# Mutating an antibody Fv against an Actinoplanes anti-sigma factor antagonist

A helical cysteine, set among aliphatic side chains, marks the site that this antibody Fv covers on its target, an anti-sigma factor antagonist from Actinoplanes.

Target sequence: MSFLHEYEGRYPQDDLAPLVMAVRDVDAVVALAGEIDMDNAAQVRQFLDGVLQREQPRNLVIDMGEVTFLGSAGIHALLHCHTNADRLGSRLEIQHIRPQIQQVLEICGVTDMFHVSV

Starting Fv: VH: EVQLVESGGGLVQPGGSLRLSCAASGFTFSEYFDNWVRQAPGKGLEWVSYILSSTGLTYYADSVKGRFTISRDNAKNSLYLQMNSLRAEDTAVYYCARAYLYEVGRLVAMLFAYWGQGTLVTVSS VL: DIVMTQSPLSLPVTPGEPASISCRSSQSFVQSDGKPYVDWYLQKPGQSPQLLIYLNSKRASGVPDRFSGSGSGTDFTLKISRVEAEDVGVYYCMQKRGGMTFGQGTRLEIK

The two are predicted to dock like this:
């Protein structure tokens, strides 16, 4: 019987891609760039929570056009953001997601949690 | 050793209600998706619902949405399925299954790695 | 909803011979340009399902190398190079896009 200890796909970190987070306008647009993994997922969660609390937007838009990697910790961070947005009455939308990153959400079966747009 | 044990199945009339339980033990991971998957007699597997352990986020199959409610008691490490307005087509063995997100290369997969033994629900007049 | 269609539904096999099970999705409703993936489960008689293959071709822990999988587009295949008596059971493919969808199952039997 299998355990999830078959974590054979962990990449070695041979590049350090900085994470960038920025609010782009008053409609609570957050731009993310770089790789989102276990080293920075807590910072992503904290940043998004802060935007939601401070801005209390009708819509929170996460622009992921420059995100090049999304690991399991990153997916969990986005799911936490979805839950917090829903609790606060905000709608969460993901924009400009690269095809490889979108595929990660699709393979995990969590795409329906997010409104994904081009 | 990890274990998932379902209980609460039985015979119920159409329109009735039933609550299933799944007790988990021996697991060490903190973030996971608990699922219900059912199998009608002589038929294949049908996914019913999941709940994310860390946030309580839920997702349901269309066939049960509005009638079934998945929940967890984290202190008891227990998963529940409240089934209301039961129909004959809800007759099935109900399995609980614990899934994790698993990194493989630059991909992430949700793998249903652990299954209970199932509990039978029969909806019949 | 994506329908996963398996063939054959019943597969009698002589021990030692190969077996091949097909799974086809009703549409490639992938919002990305990427390759679609399925997982395979085996339900042995009287048992709950167990993970066999994931991401089309990766074997779960403890699964013998006589099991292999492949797929592209809407077509996915599970192969057993030499069937053994312990391989008896029902094989399900599973897709997780827009919900979780299993195929109807392929019953492998020893003839």
């Amino acid at each position: 019987m299998s355990f999830l200890h078959e974590y054979e796909g962990r990449y070695p970190q041979d590049d350090l891609a900085p994470l960038v987070m920025a609010v782009r306008d008053v409609d609570a647009v957050v731009a993310l760039a770089g790789e989102i993994d276990m080293d920075n997922a807590a910072q992503v969660r904290q940043f998004l929570d802060g935007v939601l609390q401070r801005e209390q937007p009708r819509n929170l838009v996460i622009d992921m056009g420059e995100v090049t990697f999304l690991g399991s910790a990153g997916i969990h961070a986005l799911l936490h953001c979805h839950t917090n947005a829903d609790r606060l009455g905000s709608r969460l939308e993901i924009q400009h997601i690269r095809p490889q990153i979108q595929q990660v959400l699709e393979i995990c079966g969590v795409t329906d949690m997010f409104h994904v747009s081009v | 050793e990890v274990q998932l044990v379902e209980s609460g199945g039985g015979l119920v009339q159409p329109g009735g209600s039933l609550r299933l339980s799944c007790a988990a033990s021996g697991f060490t991971f903190s973030e996971y998706f608990d699922n219900w998957v059912r199998q009608a007699p002589g038929k294949g597997l049908e996914w019913v619902s999941y709940i994310l352990s860390s946030t309580g986020l839920t997702y349901y199959a269309d066939s049960v949405k509005g009638r079934f409610t998945i929940s967890r008691d984290n202190a008891k490490n227990s998963l529940y399925l409240q089934m209301n307005s039961l129909r004959a087509e809800d007759t099935a063995v109900y399995y609980c299954a614990r899934a994790y997100l698993y990194e493989v290369g630059r991909l992430v997969a949700m793998l249903f790695a652990y299954w209970g033994q199932g509990t039978l629900v029969t909806v019949s007049s | 909803d994506i329908v996963m269609t398996q063939s054959p539904l019943s597969l009698p096999v002589t021990p030692g011979e190969p077996a091949s099970i097909s799974c086809r999705s009703s549409q490639s409703f992938v919002q990305s340009d990427g390759k679609p993936y399925v997982d395979w489960y085996l339900q042995k008689p009287g048992q709950s399902p167990q993970l066999l293959i994931y991401l089309n071709s990766k074997r779960a822990s403890g699964v013998p190398d006589r099991f292999s999988g492949s797929g592209s587009g809407t077509d996915f295949t599970l192969k057993i190079s030499r069937v053994e008596a312990e391989d008896v059971g029902v094989y399900y493919c599973m897709q997780k896009r827009g919900g979780m969808t299993f195929g109807q199952g392929t019953r492998l039997e020893i003839k």

All structures and outcomes here come from computation, with no assay behind them. Binder residues carry HC (heavy chain) or LC (light chain), and unprefixed residues belong to the target. Numbering is sequential along each chain. Each candidate is built on the working design, the best so far, and compared with it.

## Candidate 1

HC S54→D with LC S32→R is predicted to reduce affinity. In CDR-L1, the serine lies against Q102 and hydrogen-bonds to E106, whereas the longer arginine only grazes P99 and Q102. The CDR-H2 aspartate adds just a glancing contact with H76. The lost hydrogen bond may explain the decline, and neither mutation is kept.

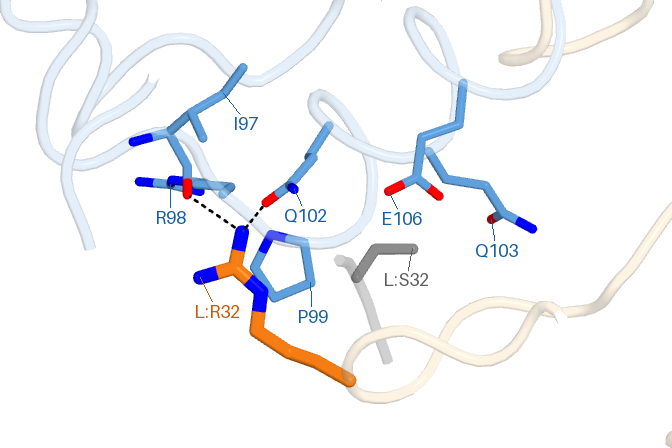
LC S32→R near P99, Q102 and E106, with the old side chain gray, the new one orange and target residues blue. Here and below, any dashes link polar atoms that lie close in one sampled model; the text counts only contacts that most of the models share.

## Candidate 2

For LC Y37→R with LC Y54→K, the computed consequence is weaker binding. The CDR-L1 tyrosine rests on I107, a nonpolar contact that arginine does not maintain, while framework position LC 54 makes no stable contact in either form. The pose shifts: HC Y50 gains a hydrogen bond to the C108 backbone, but those from HC T55 to T83 and HC Y59 to D112 disappear. The starting design stays.

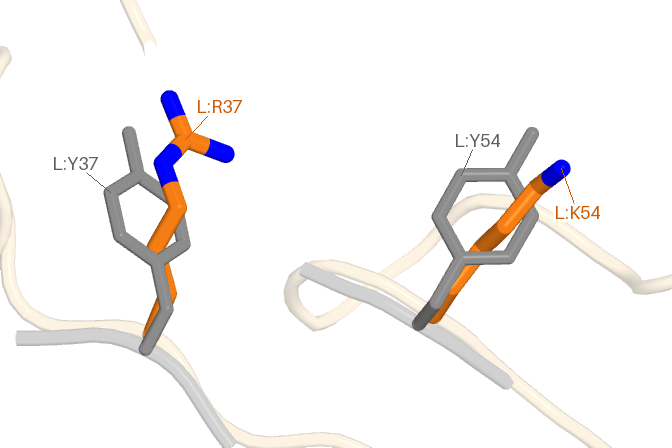
LC Y37→R and LC Y54→K, with the old binder laid onto the new pose and no target residue close enough to draw.

## Candidate 3

From what the model says, HC Y114→T with LC K96→R likely diminishes binding. In CDR-L3, arginine turns the lysine's marginal contacts into packing on I107 and hydrogen bonds to the I107 and C108 backbone. HC 114 has no lasting contact before or after. The pose moves, however, separating HC Y59 from M113, HC L107 from I107 and HC V108 from S72. These losses seem to outweigh the new bonds, and the pair is dropped.

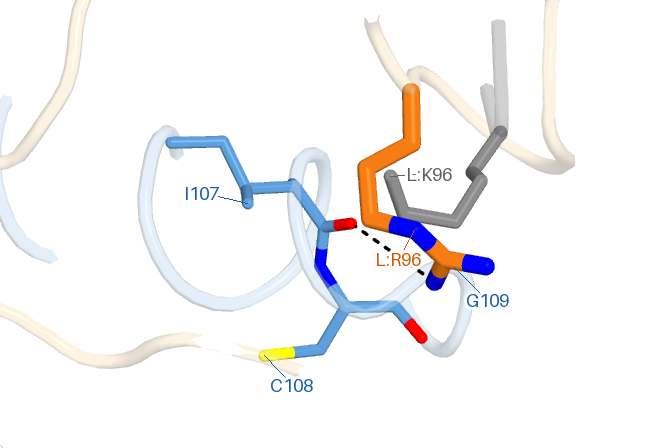
LC K96→R beside I107, C108 and G109.

## Candidate 4

According to the structural model, HC L101→D with LC Q31→Y greatly decreases binding. The CDR-H3 leucine nestles among S72, I75, H76 and C108, while the CDR-L1 glutamine has no regular partner. The variant cannot be placed reliably and is discarded. Burying a charge beside I75 and C108 is a plausible cause, although the two mutations are not separated.

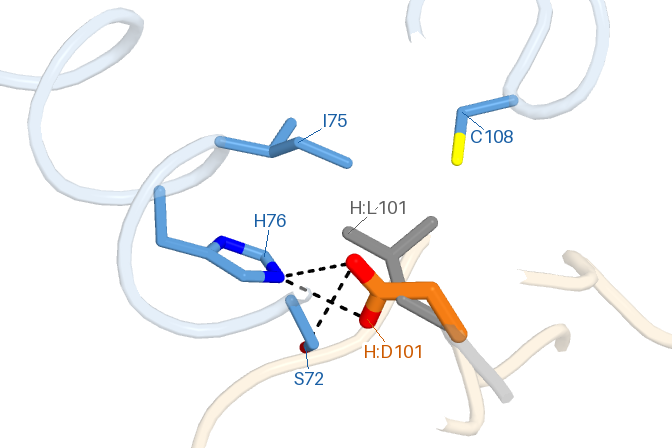
HC L101→D among S72, I75, H76 and C108.

## Candidate 5

The predicted affinity of HC E31→Q with HC E103→W comes out far behind the working design. HC E31, in CDR-H1, leans on H76. HC E103, in CDR-H3, sits against G71 and hydrogen-bonds to both the backbone and side chain of S72. Tryptophan is bulky and lacks the carboxylate's acceptor oxygens, which may matter, but no trustworthy pose emerges to show its contacts. Both glutamates stay.

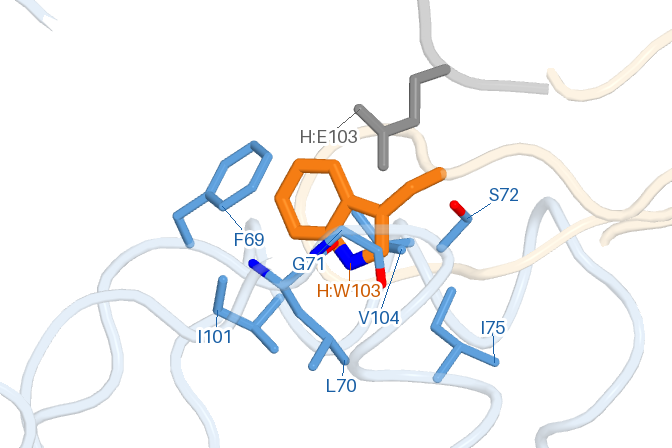
HC E103→W laid onto the earlier pose, near F69, G71 and S72.

## Candidate 6

The modelled verdict on HC S30→D with LC G34→V is an improved binder. The CDR-L1 glycine scarcely reaches Q103, and valine supplies a side chain that packs against it. LC L55 also gains contact with I107. HC 30 remains without a stable contact, so added light-chain packing is the likelier, though unisolated, explanation. Both mutations enter the working design.

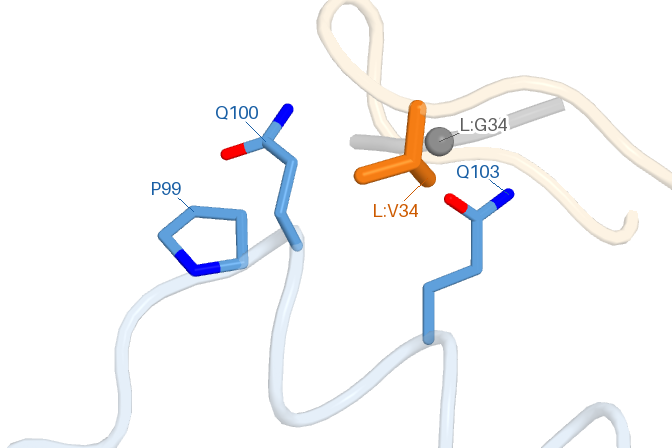
LC G34→V beside P99, Q100 and Q103.

## Candidate 7

HC L57→F with LC D33→N is expected to be an affinity-reducing change. The CDR-H2 phenylalanine keeps the leucine's contact with M113 and reaches H82, but HC Y59 loses M113, perhaps crowded by the ring. In CDR-L1, asparagine gives up a faint contact with Q100. Neither is carried forward.

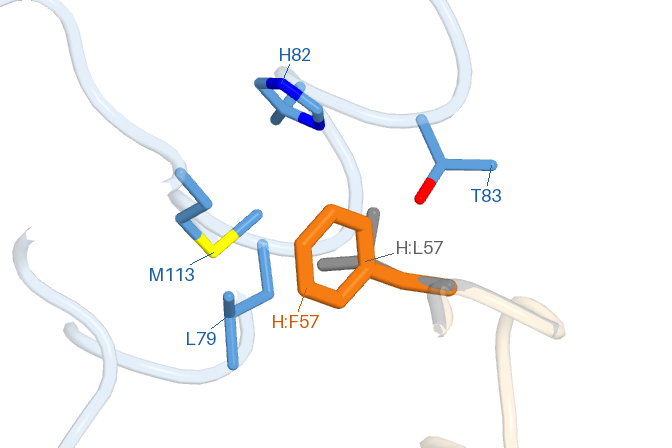
HC L57→F near L79, H82, T83 and M113.

## Candidate 8

HC R106→P with HC A113→E brings a predicted loss in binding. The CDR-H3 arginine forms a salt bridge with E35, hydrogen-bonds to the T68 backbone and lies against F69. Proline, with neither charge nor hydrogen-bond donor, merely brushes F69 and V104. HC 113 holds no steady contact either way, so the missing arginine probably matters more. The pair is set aside.

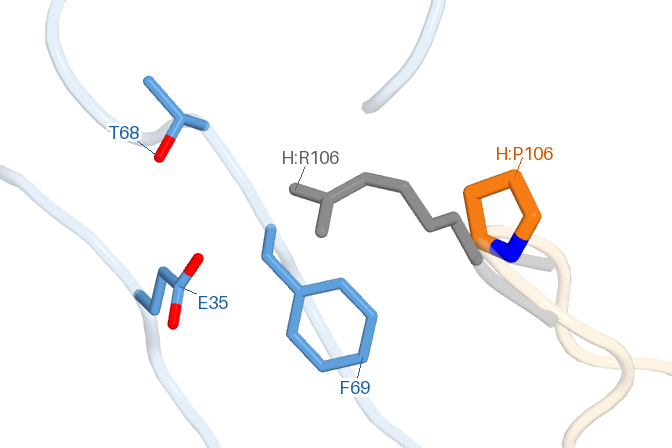
HC R106→P facing E35, T68 and F69.

## Candidate 9

The model suggests that HC L107→E with LC K35→L diminishes binding. Glutamate abandons the CDR-H3 leucine's nonpolar contact with I107, and the LC 35 backbone loses its hydrogen bond to Q103. Elsewhere, hydrogen bonds form to H76 and the C108 backbone, while those to T83 and D112 break. The working design is unchanged.

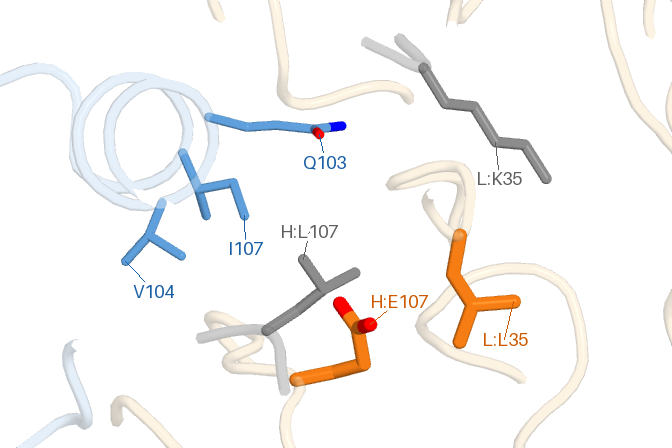
HC L107→E and LC K35→L near Q103, V104 and I107.

## Candidate 10

In the structural model, HC Y32→P with HC E103→D increases binding. The shorter aspartate gives up packing on G71 but preserves both hydrogen bonds to S72. HC 32 makes no steady contact as either residue, yet its neighbour HC F33 gains H76, possibly because proline reshapes CDR-H1. Neither mutation can be credited alone, and both join the working design.

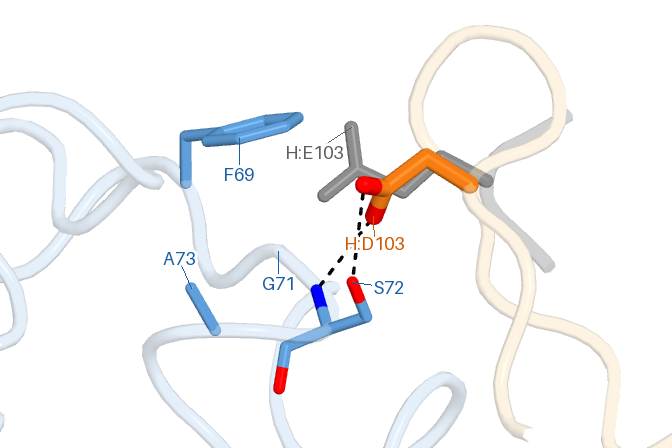
HC E103→D beside F69, G71, S72 and A73.

## Candidate 11

Set against the updated working design, HC F33→V with HC V108→E falls far behind in computed affinity. The CDR-H1 phenylalanine covers H76 and L79, and the CDR-H3 valine fits among G71, S72, I75, V104 and C108. The variant has no dependable pose and is rejected. Shrinking the first side chain, charging the largely nonpolar site of the second, or both could be responsible.

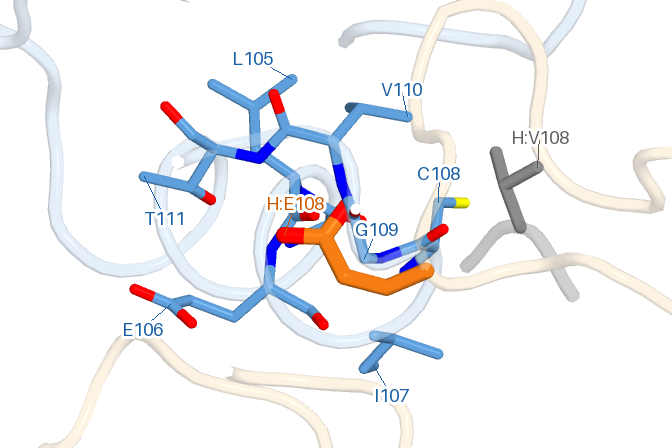
HC V108→E laid onto the earlier pose, near V104, I107 and C108.

## Candidate 12

The predicted verdict on HC R106→F with HC M110→W is an impaired binder. Phenylalanine exchanges the arginine's contacts with E35, T68 and F69 for packing on Q100, and like proline it cannot form the salt bridge. Further along CDR-H3, methionine rests on C108, whereas tryptophan only skims I107. HC V108 also loses S72 and C108, hinting that the added bulk unsettles the loop. Neither mutation is retained.

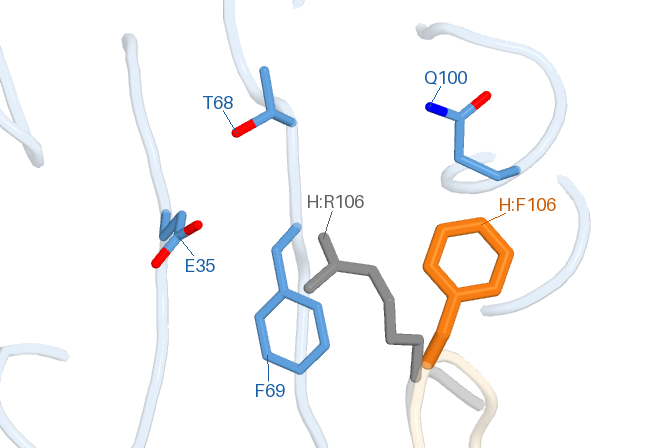
HC R106→F with E35, T68, F69 and Q100.

## Candidate 13

HC L101→W with LC D33→Y is predicted to reduce affinity sharply. Tryptophan keeps the leucine's contacts with I75, H76 and C108, adds L79 and V110, and hydrogen-bonds to the C108 backbone. Meanwhile HC F33 loses H76 and L79, and HC E31 loses a hydrogen bond to H80, so the indole may displace CDR-H1. The light-chain tyrosine forfeits only a slight touch on P99. The pair is dropped.

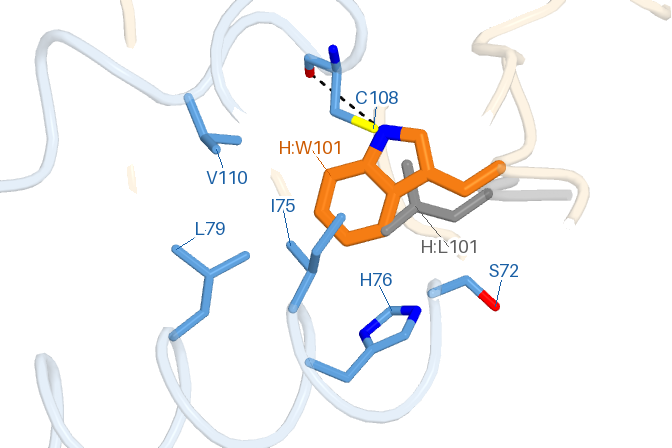
HC L101→W among I75, H76, L79, C108 and V110.

## Candidate 14

For HC F33→I with LC R97→S, the modelled consequence is a loss in binding. Isoleucine fails to hold the ring's contacts with H76 and L79, although HC L57 picks up L79. In CDR-L3, serine still meets E106 but cannot replace the arginine's salt bridge, and LC K96 slips off C108. Either mutation could account for the decline, and neither is kept.

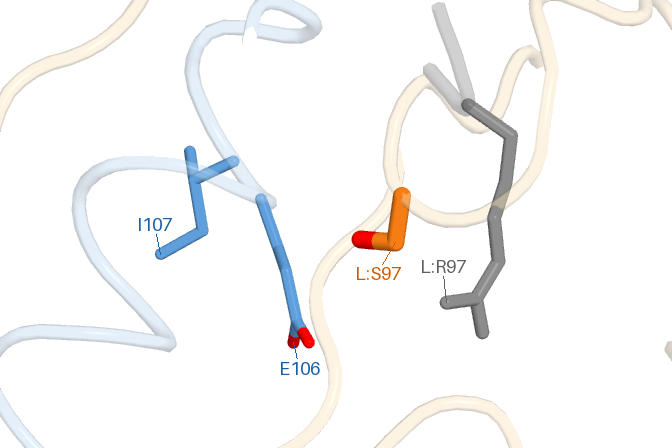
LC R97→S near E106 and I107, with the old binder laid onto the new pose.

## The final design

Candidate 10 is the best overall, carrying HC S30→D, HC Y32→P, HC E103→D and LC G34→V. Its interface is confidently modelled, and its predicted binding is far better than that of the starting Fv.

Final Fv: VH: EVQLVESGGGLVQPGGSLRLSCAASGFTFDEPFDNWVRQAPGKGLEWVSYILSSTGLTYYADSVKGRFTISRDNAKNSLYLQMNSLRAEDTAVYYCARAYLYDVGRLVAMLFAYWGQGTLVTVSS VL: DIVMTQSPLSLPVTPGEPASISCRSSQSFVQSDVKPYVDWYLQKPGQSPQLLIYLNSKRASGVPDRFSGSGSGTDFTLKISRVEAEDVGVYYCMQKRGGMTFGQGTRLEIK

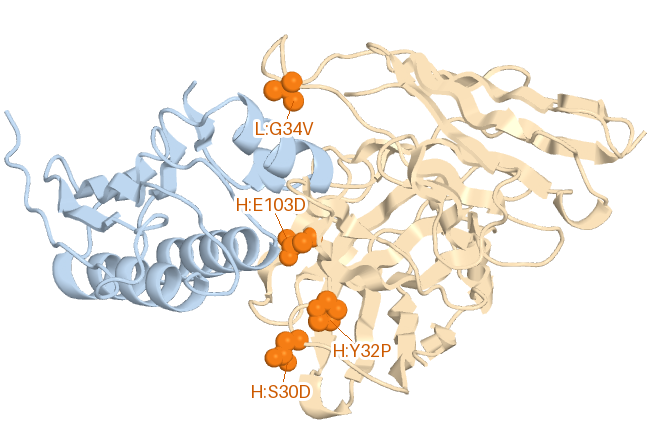
The final complex, with the target pale blue, the binder pale orange and side chains that differ from the start as orange spheres.

## What the target wants

Because mutations come in pairs, preferences at single positions are inferences. The predictions favor moderately sized nonpolar side chains over I75, V104, I107 and C108, supplied by HC L101, HC L107, HC V108 and HC M110. Around them, they favor aromatic rings at HC 33 against H76 and L79 and at LC 37 against I107, with valine at LC 34 against Q103.

The preferred polar partners are a carboxylate at HC 103 for S72, and arginines at HC 106 for E35 and LC 97 for E106. The predictions disfavor acidic residues or tryptophan in the nonpolar centre, removal of those polar partners, and larger side chains that gain contacts at their neighbours' expense.